Designing a nanobody against the ribonuclease P protein component

The target was the ribonuclease P protein component from unclassified Elusimicrobiota, possibly a single domain of it: MGLSRLNRLTKSDNFAKIKKSKRCRKFLSGGFVFYICPNGKSVSRMSVVCSSKLGDACKRNRLKRLVHEIFRLNHTRFLQNADIIVIPQKEVIPSVNYRYVEKYFLEAFQKAGVIRMEPQMNADGHR

The starting nanobody was: EVQLVESGGGVVQPGGSLRLSCVASRIIFRLNLVAWYRQTPGNQRDWLATIAIDGATKYADSVKGRFTVSRDNAKNTVYLQMNSLRPEDTALYYCRDVPYDYWGQGTLVTVSS

Backbone model:
């Protein structure tokens, strides 16, 4: 586990309130639904919600570890702290690699304005 | 704008086989995580299978064992091999590039005697 207790959202107590906040924004990126909700706190927090339809427990836990690692490596770059809820869609294969997850997480963070940098997008609609 | 283009649909007898293809409308766009769906009139699209760029796959229970998704990255093409076709497989078949939510217009598969 690479994610500090201070940076974890608990599953049941905060999610409905967090999603309803006026500043919360919803994004679809890389097959992941992101809720990125500025929180006004001294730390950013994150949770991954994986349905059993995504795969078996081993595969879901692997994906959760990748997501936690990407958040851990990047949350200190945030321009404002946020609560983040990540929900993989059922079409996502839990064995997708680190580079895939990183790309689409950084895109979501940039679109939400929590990270300033804009990595170059590869050929998506260019000739 | 990128569109995907499905091909290979047609009419086939029960127990027959078809292979569908999925390409991007723009040569420069590389297909990534690609999913196949089907739709009958009046119903929402049903997910069938997904393939990652490294070849990892996932299938809906309804088609597991009969359908195989594959890809040829050199040709930037994804395939859906459909075997042991049944009348209930009659539908419009779509591919989707999941990261960017690009879709095709669909290719019709009709399974009838």
């Amino acid at each position: 586990m690479g994610l500090s207790r201070l940076n974890r959202l608990t599953k049941s107590d905060n999610f409905a309130k967090i999603k309803k906040s006026k500043r919360c924004r919803k994004f679809l990126s890389g097959g992941f639904v992101f809720y990125i909700c500025p929180n006004g706190k001294s730390v950013s927090r994150m949770s991954v919600v994986c349905s059993s339809k995504l795969g078996d427990a081993c595969k879901r836990n692997r994906l959760k570890r990748l997501v936690h690692e990407i958040f851990r490596l990047n949350h200190t770059r945030f321009l404002q702290n946020a609560d983040i809820i990540v929900i993989p869609q059922k079409e996502v294969i839990p064995s997708v690699n680190y580079r895939y997850v990183e790309k689409y997480f950084l895109e979501a963070f940039q679109k939400a304005g929590v990270i300033r940098m804009e990595p170059q997008m590869n050929a998506d609609g260019h000739r | 704008e990128v569109q995907l283009v499905e091909s290979g649909g047609g009419v086939v007898q029960p127990g027959g086989s078809l292979r569908l293809s999925c390409v991007a409308s723009r040569i420069i766009f590389r297909l990534n995580l690609v999913a196949w769906y089907r739709q009958t009139p009046g119903n929402q699209r049903d997910w069938l299978a997904t393939i990652a760029i490294d070849g990892a796959t996932k299938y809906a229970d309804s088609v597991k064992g009969r359908f195989t998704v594959s890809r040829d990255n050199a040709k930037n093409t994804v395939y859906l091999q459909m075997n042991s076709l049944r009348p209930e497989d009659t539908a419009l078949y779509y591919c989707r590039d999941v990261p960017y939510d690009y879709w095709g217009q669909g290719t019709l598969v009709t399974v009838s005697s």

Every structure and outcome here was predicted by computation, and no affinity was measured.

The first variant changed the nanobody's Leu33 to Tyr, Arg96 to Asn and Pro99 to Ala. Leu33, in CDR1, had rested against the target's Val92, Ile93 and Tyr100. In CDR3, Arg96 had made a hydrogen bond to target Gln89 and a salt bridge with Glu91, while Pro99 lay against target Tyr100 and Tyr104. The variant came out far behind in the prediction. It had no reliable placement on the target, and no single replacement could be blamed.

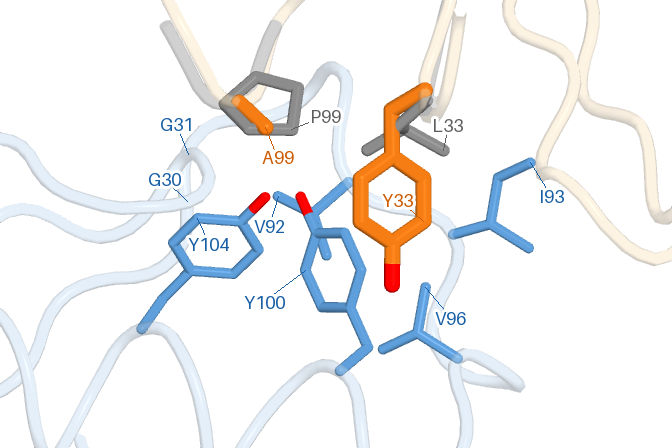
Binder Leu33 to Tyr and Pro99 to Ala near target Val92, Ile93 and Tyr100, with old side chains gray, new ones orange and target residues blue. Each close-up shows one of several predicted models, with close polar atoms joined by dashes; the text counts only contacts that most of the models share.

Next came Asn32 to His in the binder's CDR1, where the asparagine had touched target Tyr100. The predicted effect was positive, and this became the parent sequence, the base for further replacements. The histidine met target Lys103 and hydrogen-bonded to Tyr104, probably because its ring reached farther along that helix. Binder Pro99 also gained a backbone hydrogen bond with target Gly30.

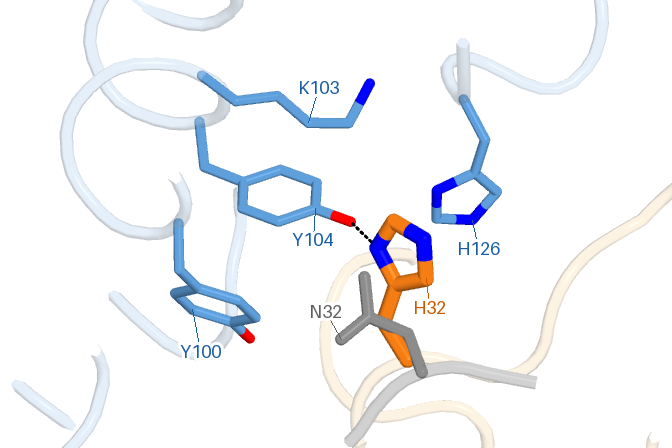
Binder Asn32 to His beside target Tyr100, Lys103 and Tyr104.

The third variant combined binder Arg26 to Leu, Pro99 to Leu and Tyr100 to His. Arg26, in CDR1, had no lasting contact, and Pro99 had touched target Gly30, Tyr100 and Tyr104. The binder's own Tyr100, in CDR3, had leaned on target Tyr104 and hydrogen-bonded to Glu107. This combination underperformed badly in silico, leaving no dependable structure to explain why.

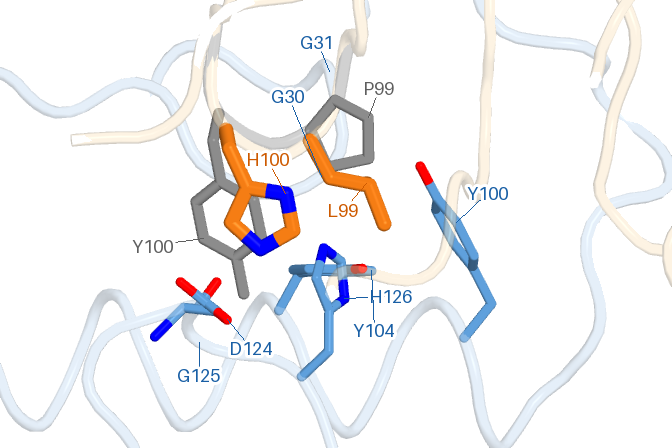
Binder Pro99 to Leu and Tyr100 to His near target Gly30 and Tyr104.

The same CDR3 residues changed again, Pro99 to Glu and Tyr100 to Phe, along with Phe29 to Tyr at a CDR1 position lacking a stable target partner. The predicted effect was strongly negative. The nanobody's position became uncertain, and the three contributions could not be separated.

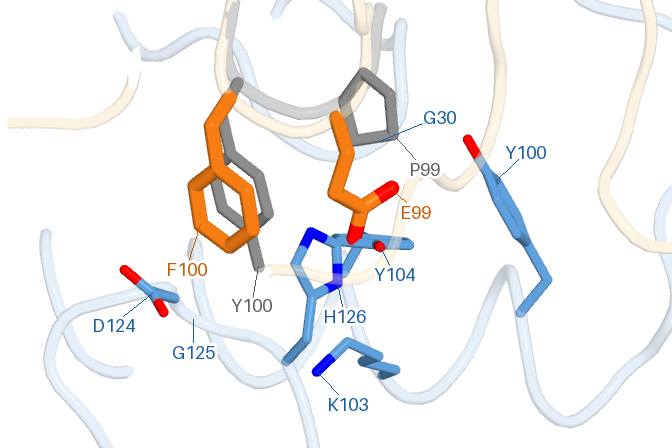
Binder Pro99 to Glu and Tyr100 to Phe near target Gly30, Lys103 and Tyr104.

Binder Tyr100 to Phe was then tried alone, removing the hydroxyl from the residue that had hydrogen-bonded to target Glu107. It came out far behind the parent sequence in the prediction, with no trustworthy binding geometry. This replacement could therefore have been enough to sink the previous variant, though whether the missing bond was the cause remained open.

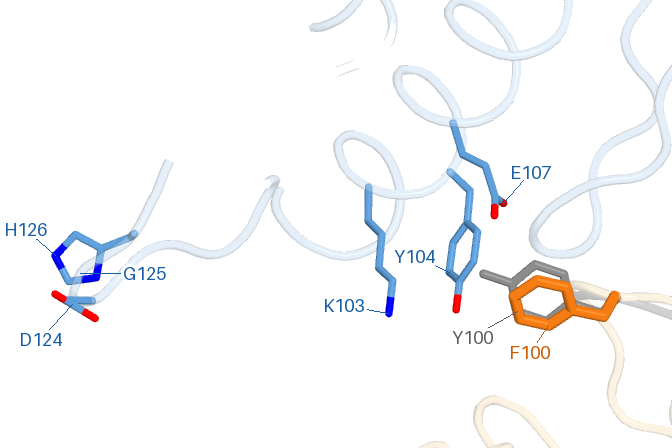
Binder Tyr100 to Phe beside target Tyr104 and Glu107.

In CDR2, Lys58 to Asp reversed the charge of a binder residue that had hydrogen-bonded to the backbone of target Lys53, Leu54, Lys90 and Val92. The variant underperformed in silico. The aspartate lay against target Pro94 instead, and binder Thr50 lost its bond to the backbone of target Glu91. A negative charge was probably unwelcome near backbone oxygens, which themselves carry partial negative charge.

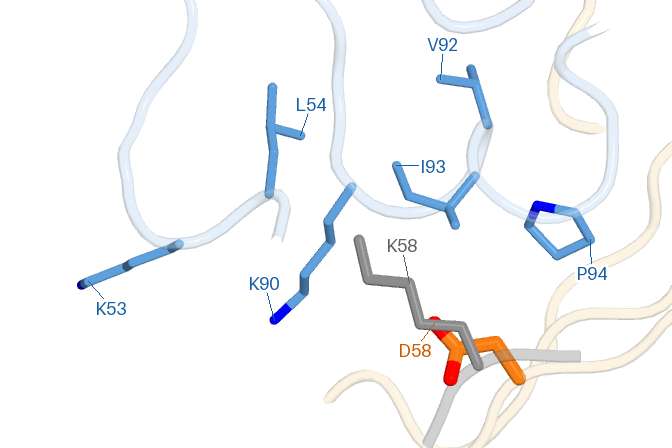
Binder Lys58 to Asp among target Lys53, Leu54, Lys90, Val92 and Pro94.

Another variant joined binder Thr57 to Leu, Lys58 to Leu and Tyr100 to His. Thr57 had only grazed target Ile93, while the other two had made the hydrogen bonds just described. The predicted effect was negative. The nanobody shifted, its Leu58 settling on target Pro94 and its His100 just brushing target Tyr104. Binder His32 and Thr50 lost hydrogen bonds too, so the cost may have been spread across the interface.

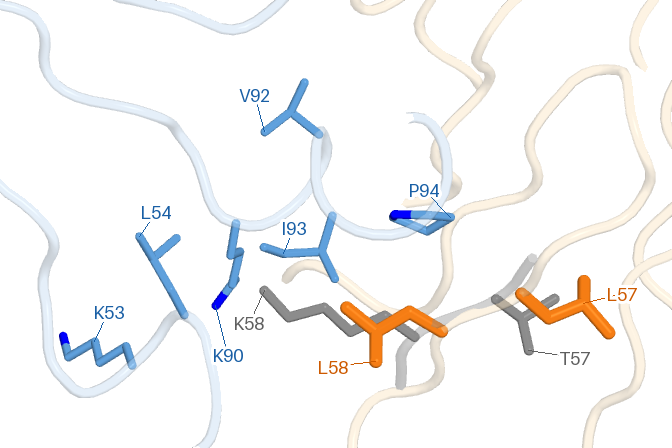
Binder Lys58 to Leu and Thr57 to Leu near target Ile93 and Pro94.

Leu33 to Pro altered the CDR1 residue nestled against target Val92, Ile93 and Tyr100. In the prediction it fell far behind, and no convincing complex emerged. Proline plausibly covered this hydrophobic patch less well than leucine, or distorted the loop with its constrained backbone.

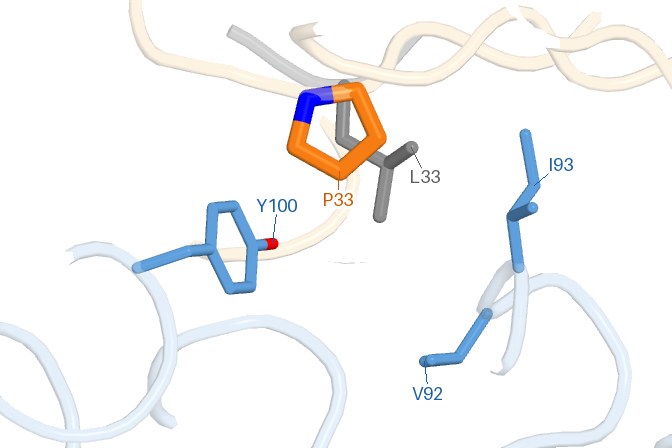
Binder Leu33 to Pro beside target Val92, Ile93 and Tyr100.

Then binder Tyr100 to Asn put a small polar group where the tyrosine had met target Tyr104 and Glu107. The prediction was essentially unchanged, and the parent sequence stayed. Asparagine only skimmed target Tyr104 and made no bond to Glu107. That bond thus appeared dispensable, and the contacts did not explain why phenylalanine had fared so much worse.

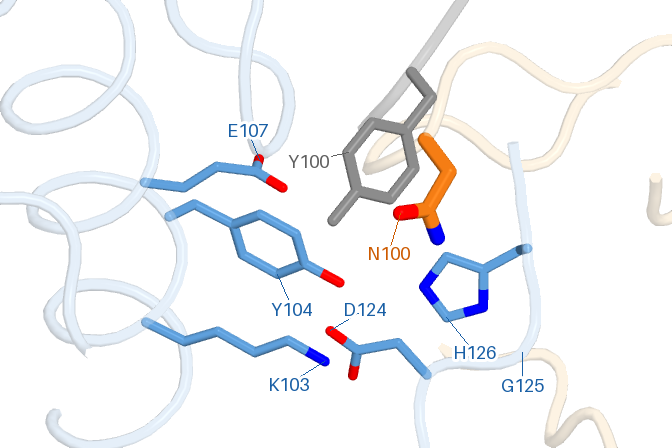
Binder Tyr100 to Asn beside target Tyr104 and Glu107.

The tenth variant carried binder Arg26 to Asn, His32 to Thr and Thr50 to His. Arg26 had no regular partner, and His32 had engaged target Lys103 and Tyr104. Thr50, in CDR2, had touched target Glu91 and Ile93 and bonded to the Glu91 backbone. The variant underperformed heavily in silico and could not be placed with confidence. Crowding at position 50 and shorter reach at 32 were both possible causes.

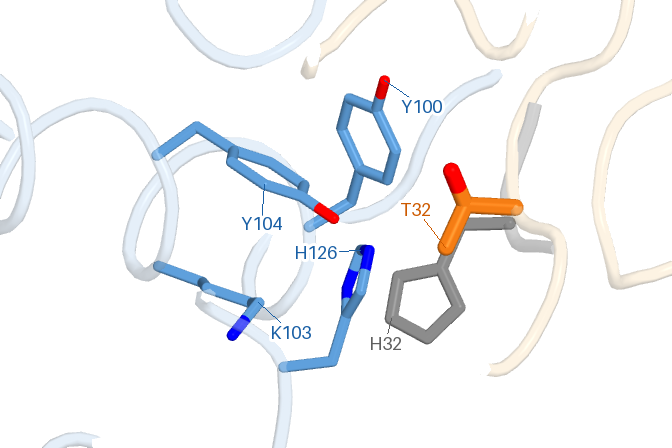
Binder His32 to Thr near target Lys103 and Tyr104.

Val98 to Leu enlarged a CDR3 residue that had lightly touched target Leu28, Gly31, Gln89 and Glu91. The predicted effect was large and negative. No credible arrangement remained to inspect, but those faint contacts may have marked the walls of a space too tight for leucine.

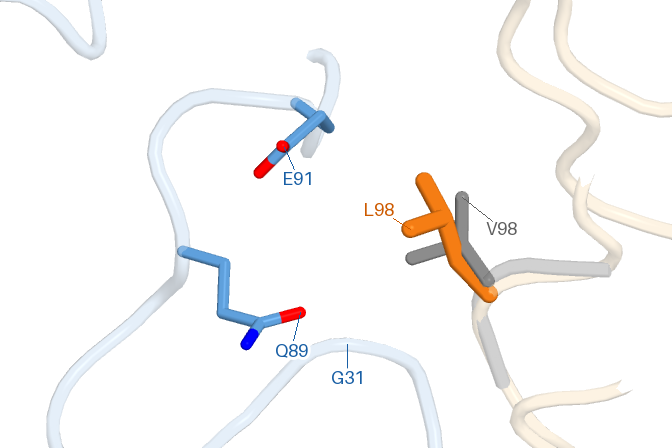
Binder Val98 to Leu among target Gly31, Gln89 and Glu91.

Next, binder Phe29 to Tyr, His32 to Glu and Pro99 to Gly came together. Phe29 had lacked a lasting contact, His32 had met target Lys103 and Tyr104, and Pro99 had lain against target Gly30, Tyr100 and Tyr104. The variant came out ahead in the prediction and became the parent sequence. Glu32 formed a salt bridge with target Lys103 while keeping the hydrogen bond to Tyr104. Gly99 gave up proline's packing but retained the backbone bond to target Gly30, and Tyr29 reached target Asp124. The new charge pair was an attractive explanation, although no variant isolated it.

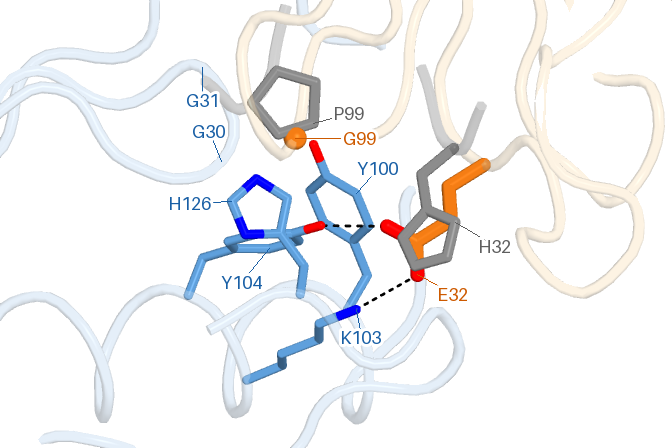
Binder Pro99 to Gly and His32 to Glu near target Gly30, Lys103 and Tyr104.

On that background came binder Glu32 to Pro, Ala56 to Ser and Lys58 to Leu. Glu32 had held the new salt bridge, Ala56 in CDR2 had grazed target Ile93 and Ser95, and Lys58 had bonded to the target backbone. This variant greatly underperformed in silico, with no settled placement. Neither proline nor leucine could supply the old side-chain bonds, which may have contributed.

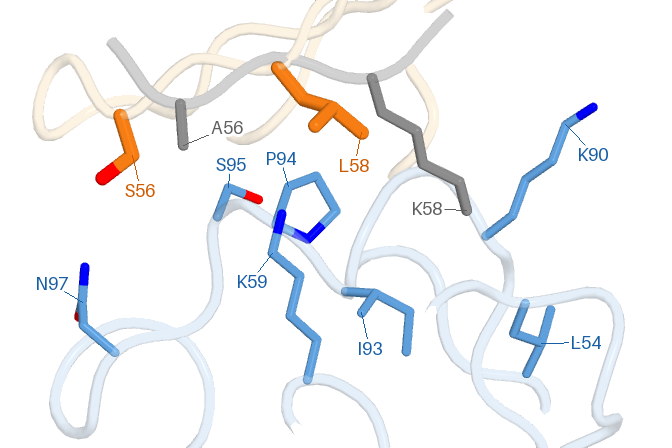
Binder Lys58 to Leu and Ala56 to Ser near target Ile93, Pro94 and Ser95.

Binder Lys58 to Gly removed altogether the side chain that had bonded to the target backbone and touched Ile93. It came out about level in the prediction and was not kept. The nanobody moved, with Gly58 scarcely reaching target Pro94 and Ser95, while binder Asp54 bonded to target Asn97 and binder Ala56 met target Ser95. These contacts may have compensated, suggesting that the earlier aspartate had cost more than the mere loss of lysine.

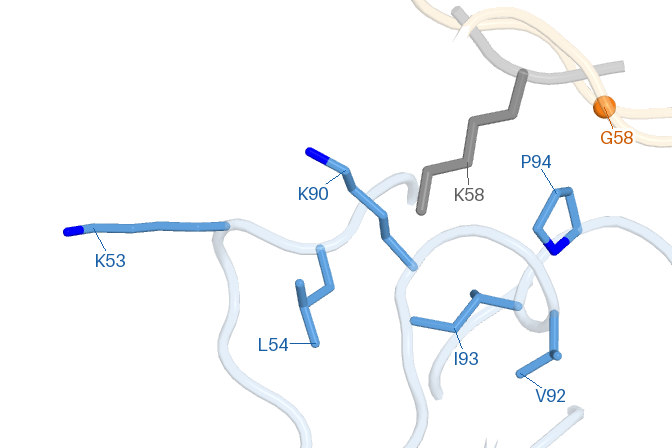
Binder Lys58 to Gly among target Lys53, Leu54, Lys90, Val92 and Pro94.

The following variant combined binder Glu32 to Tyr, Arg96 to Pro and Tyr102 to Phe. Glu32 and Arg96 had paired with target Lys103 and Glu91 respectively, while Tyr102, in CDR3, had brushed target Asp124. The predicted effect was sharply negative, and the complex could not be modelled reliably. Losing both charged partners was a plausible cause, as was strain from the proline.

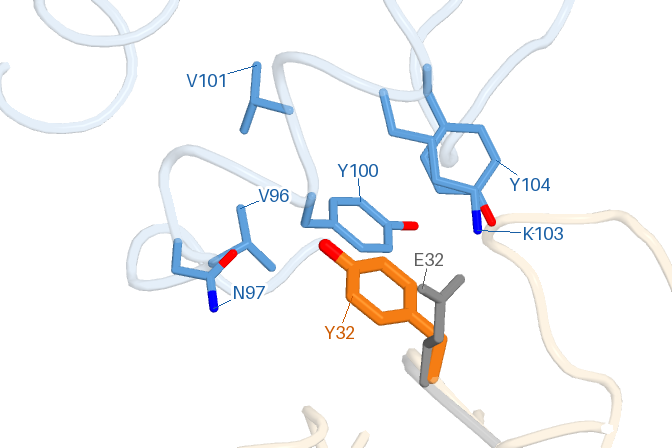
Binder Glu32 to Tyr near target Tyr100, Lys103 and Tyr104.

Tyr29 to Leu changed the CDR1 residue that had rested on target Asp124. This variant outperformed the parent sequence in silico and took its place. The leucine made no persistent target contact, although binder Ala56 regained its packing against target Ile93. The contacts offered no clear explanation, and the benefit may have been indirect, through the loop's shape.

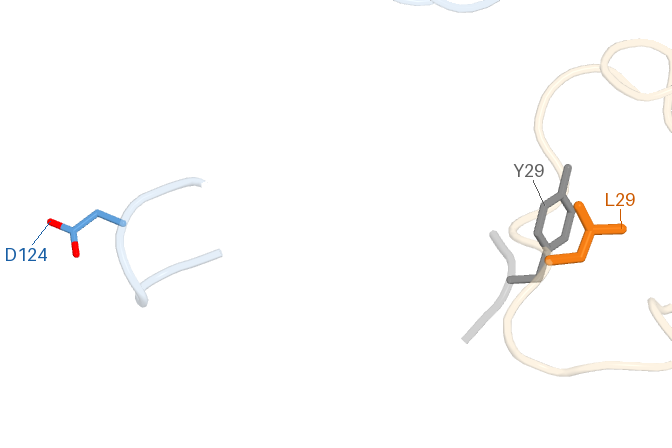
Binder Tyr29 to Leu near target Asp124.

Binder Thr57 to Ile, Lys58 to Trp and Val98 to Phe then enlarged three side chains. Thr57 had skimmed target Ile93, Lys58 had held its bonds to the target backbone, and Val98 had by now formed a backbone hydrogen bond with target Gly31. The variant came out far behind in the prediction, without a believable placement. Excess bulk was a reasonable guess, consistent with the earlier leucine at position 98.

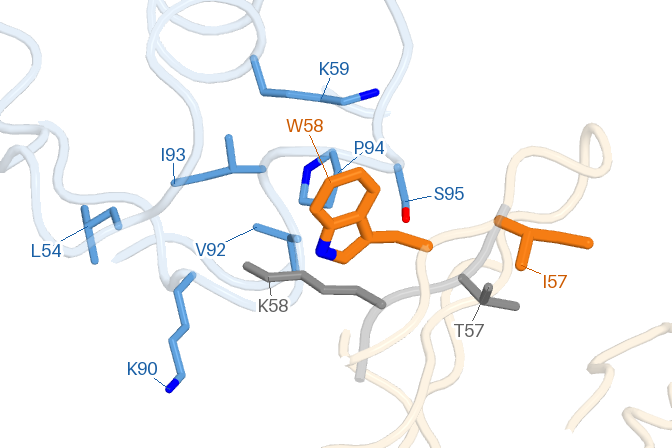
Binder Lys58 to Trp and Thr57 to Ile near target Leu54, Ile93 and Pro94.

The best design overall therefore differed from the start by Phe29 to Leu, Asn32 to Glu and Pro99 to Gly. It far outperformed the starting nanobody in silico, with a confidently predicted interface.

Its sequence was: EVQLVESGGGVVQPGGSLRLSCVASRIILRLELVAWYRQTPGNQRDWLATIAIDGATKYADSVKGRFTVSRDNAKNTVYLQMNSLRPEDTALYYCRDVGYDYWGQGTLVTVSS

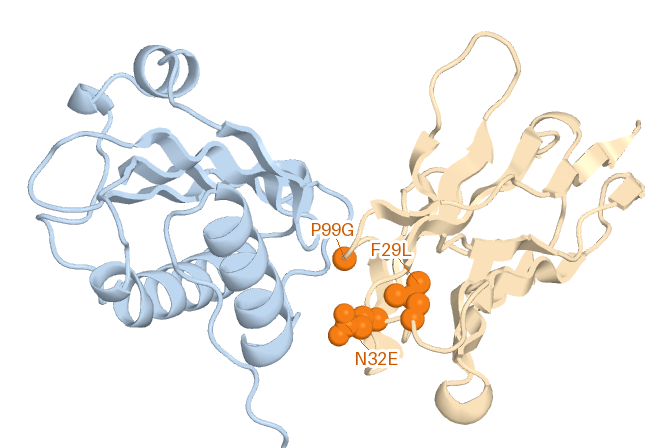
The whole final complex, with the target pale blue, the binder pale orange and side chains that differ from the start as orange spheres.

For this target, the predictions favored a binder that surrounded target Glu91 with a salt bridge from Arg96, hydrogen bonds from Tyr37 and Thr50, and packing from Trp47, although none of these was varied alone. Beside that polar cluster, they favored a hydrophobic leucine at binder position 33, covering target Val92, Ile93, Val96 and Tyr100. At binder position 32 they preferred a polar side chain able to reach target Lys103 and Tyr104, with glutamate in the best design, and at 29 they preferred leucine to tyrosine.

In CDR3, the favored arrangement was a compact Val98 and Gly99, bonded backbone to backbone with target Gly31 and Gly30. Binder position 100 accepted tyrosine or asparagine, and position 58 accepted a lysine reaching the target backbone or a glycine with a shifted fit. The predictions argued against proline at binder position 33, aspartate at 58, leucine at 98 and phenylalanine at 100, each of which was costly on its own.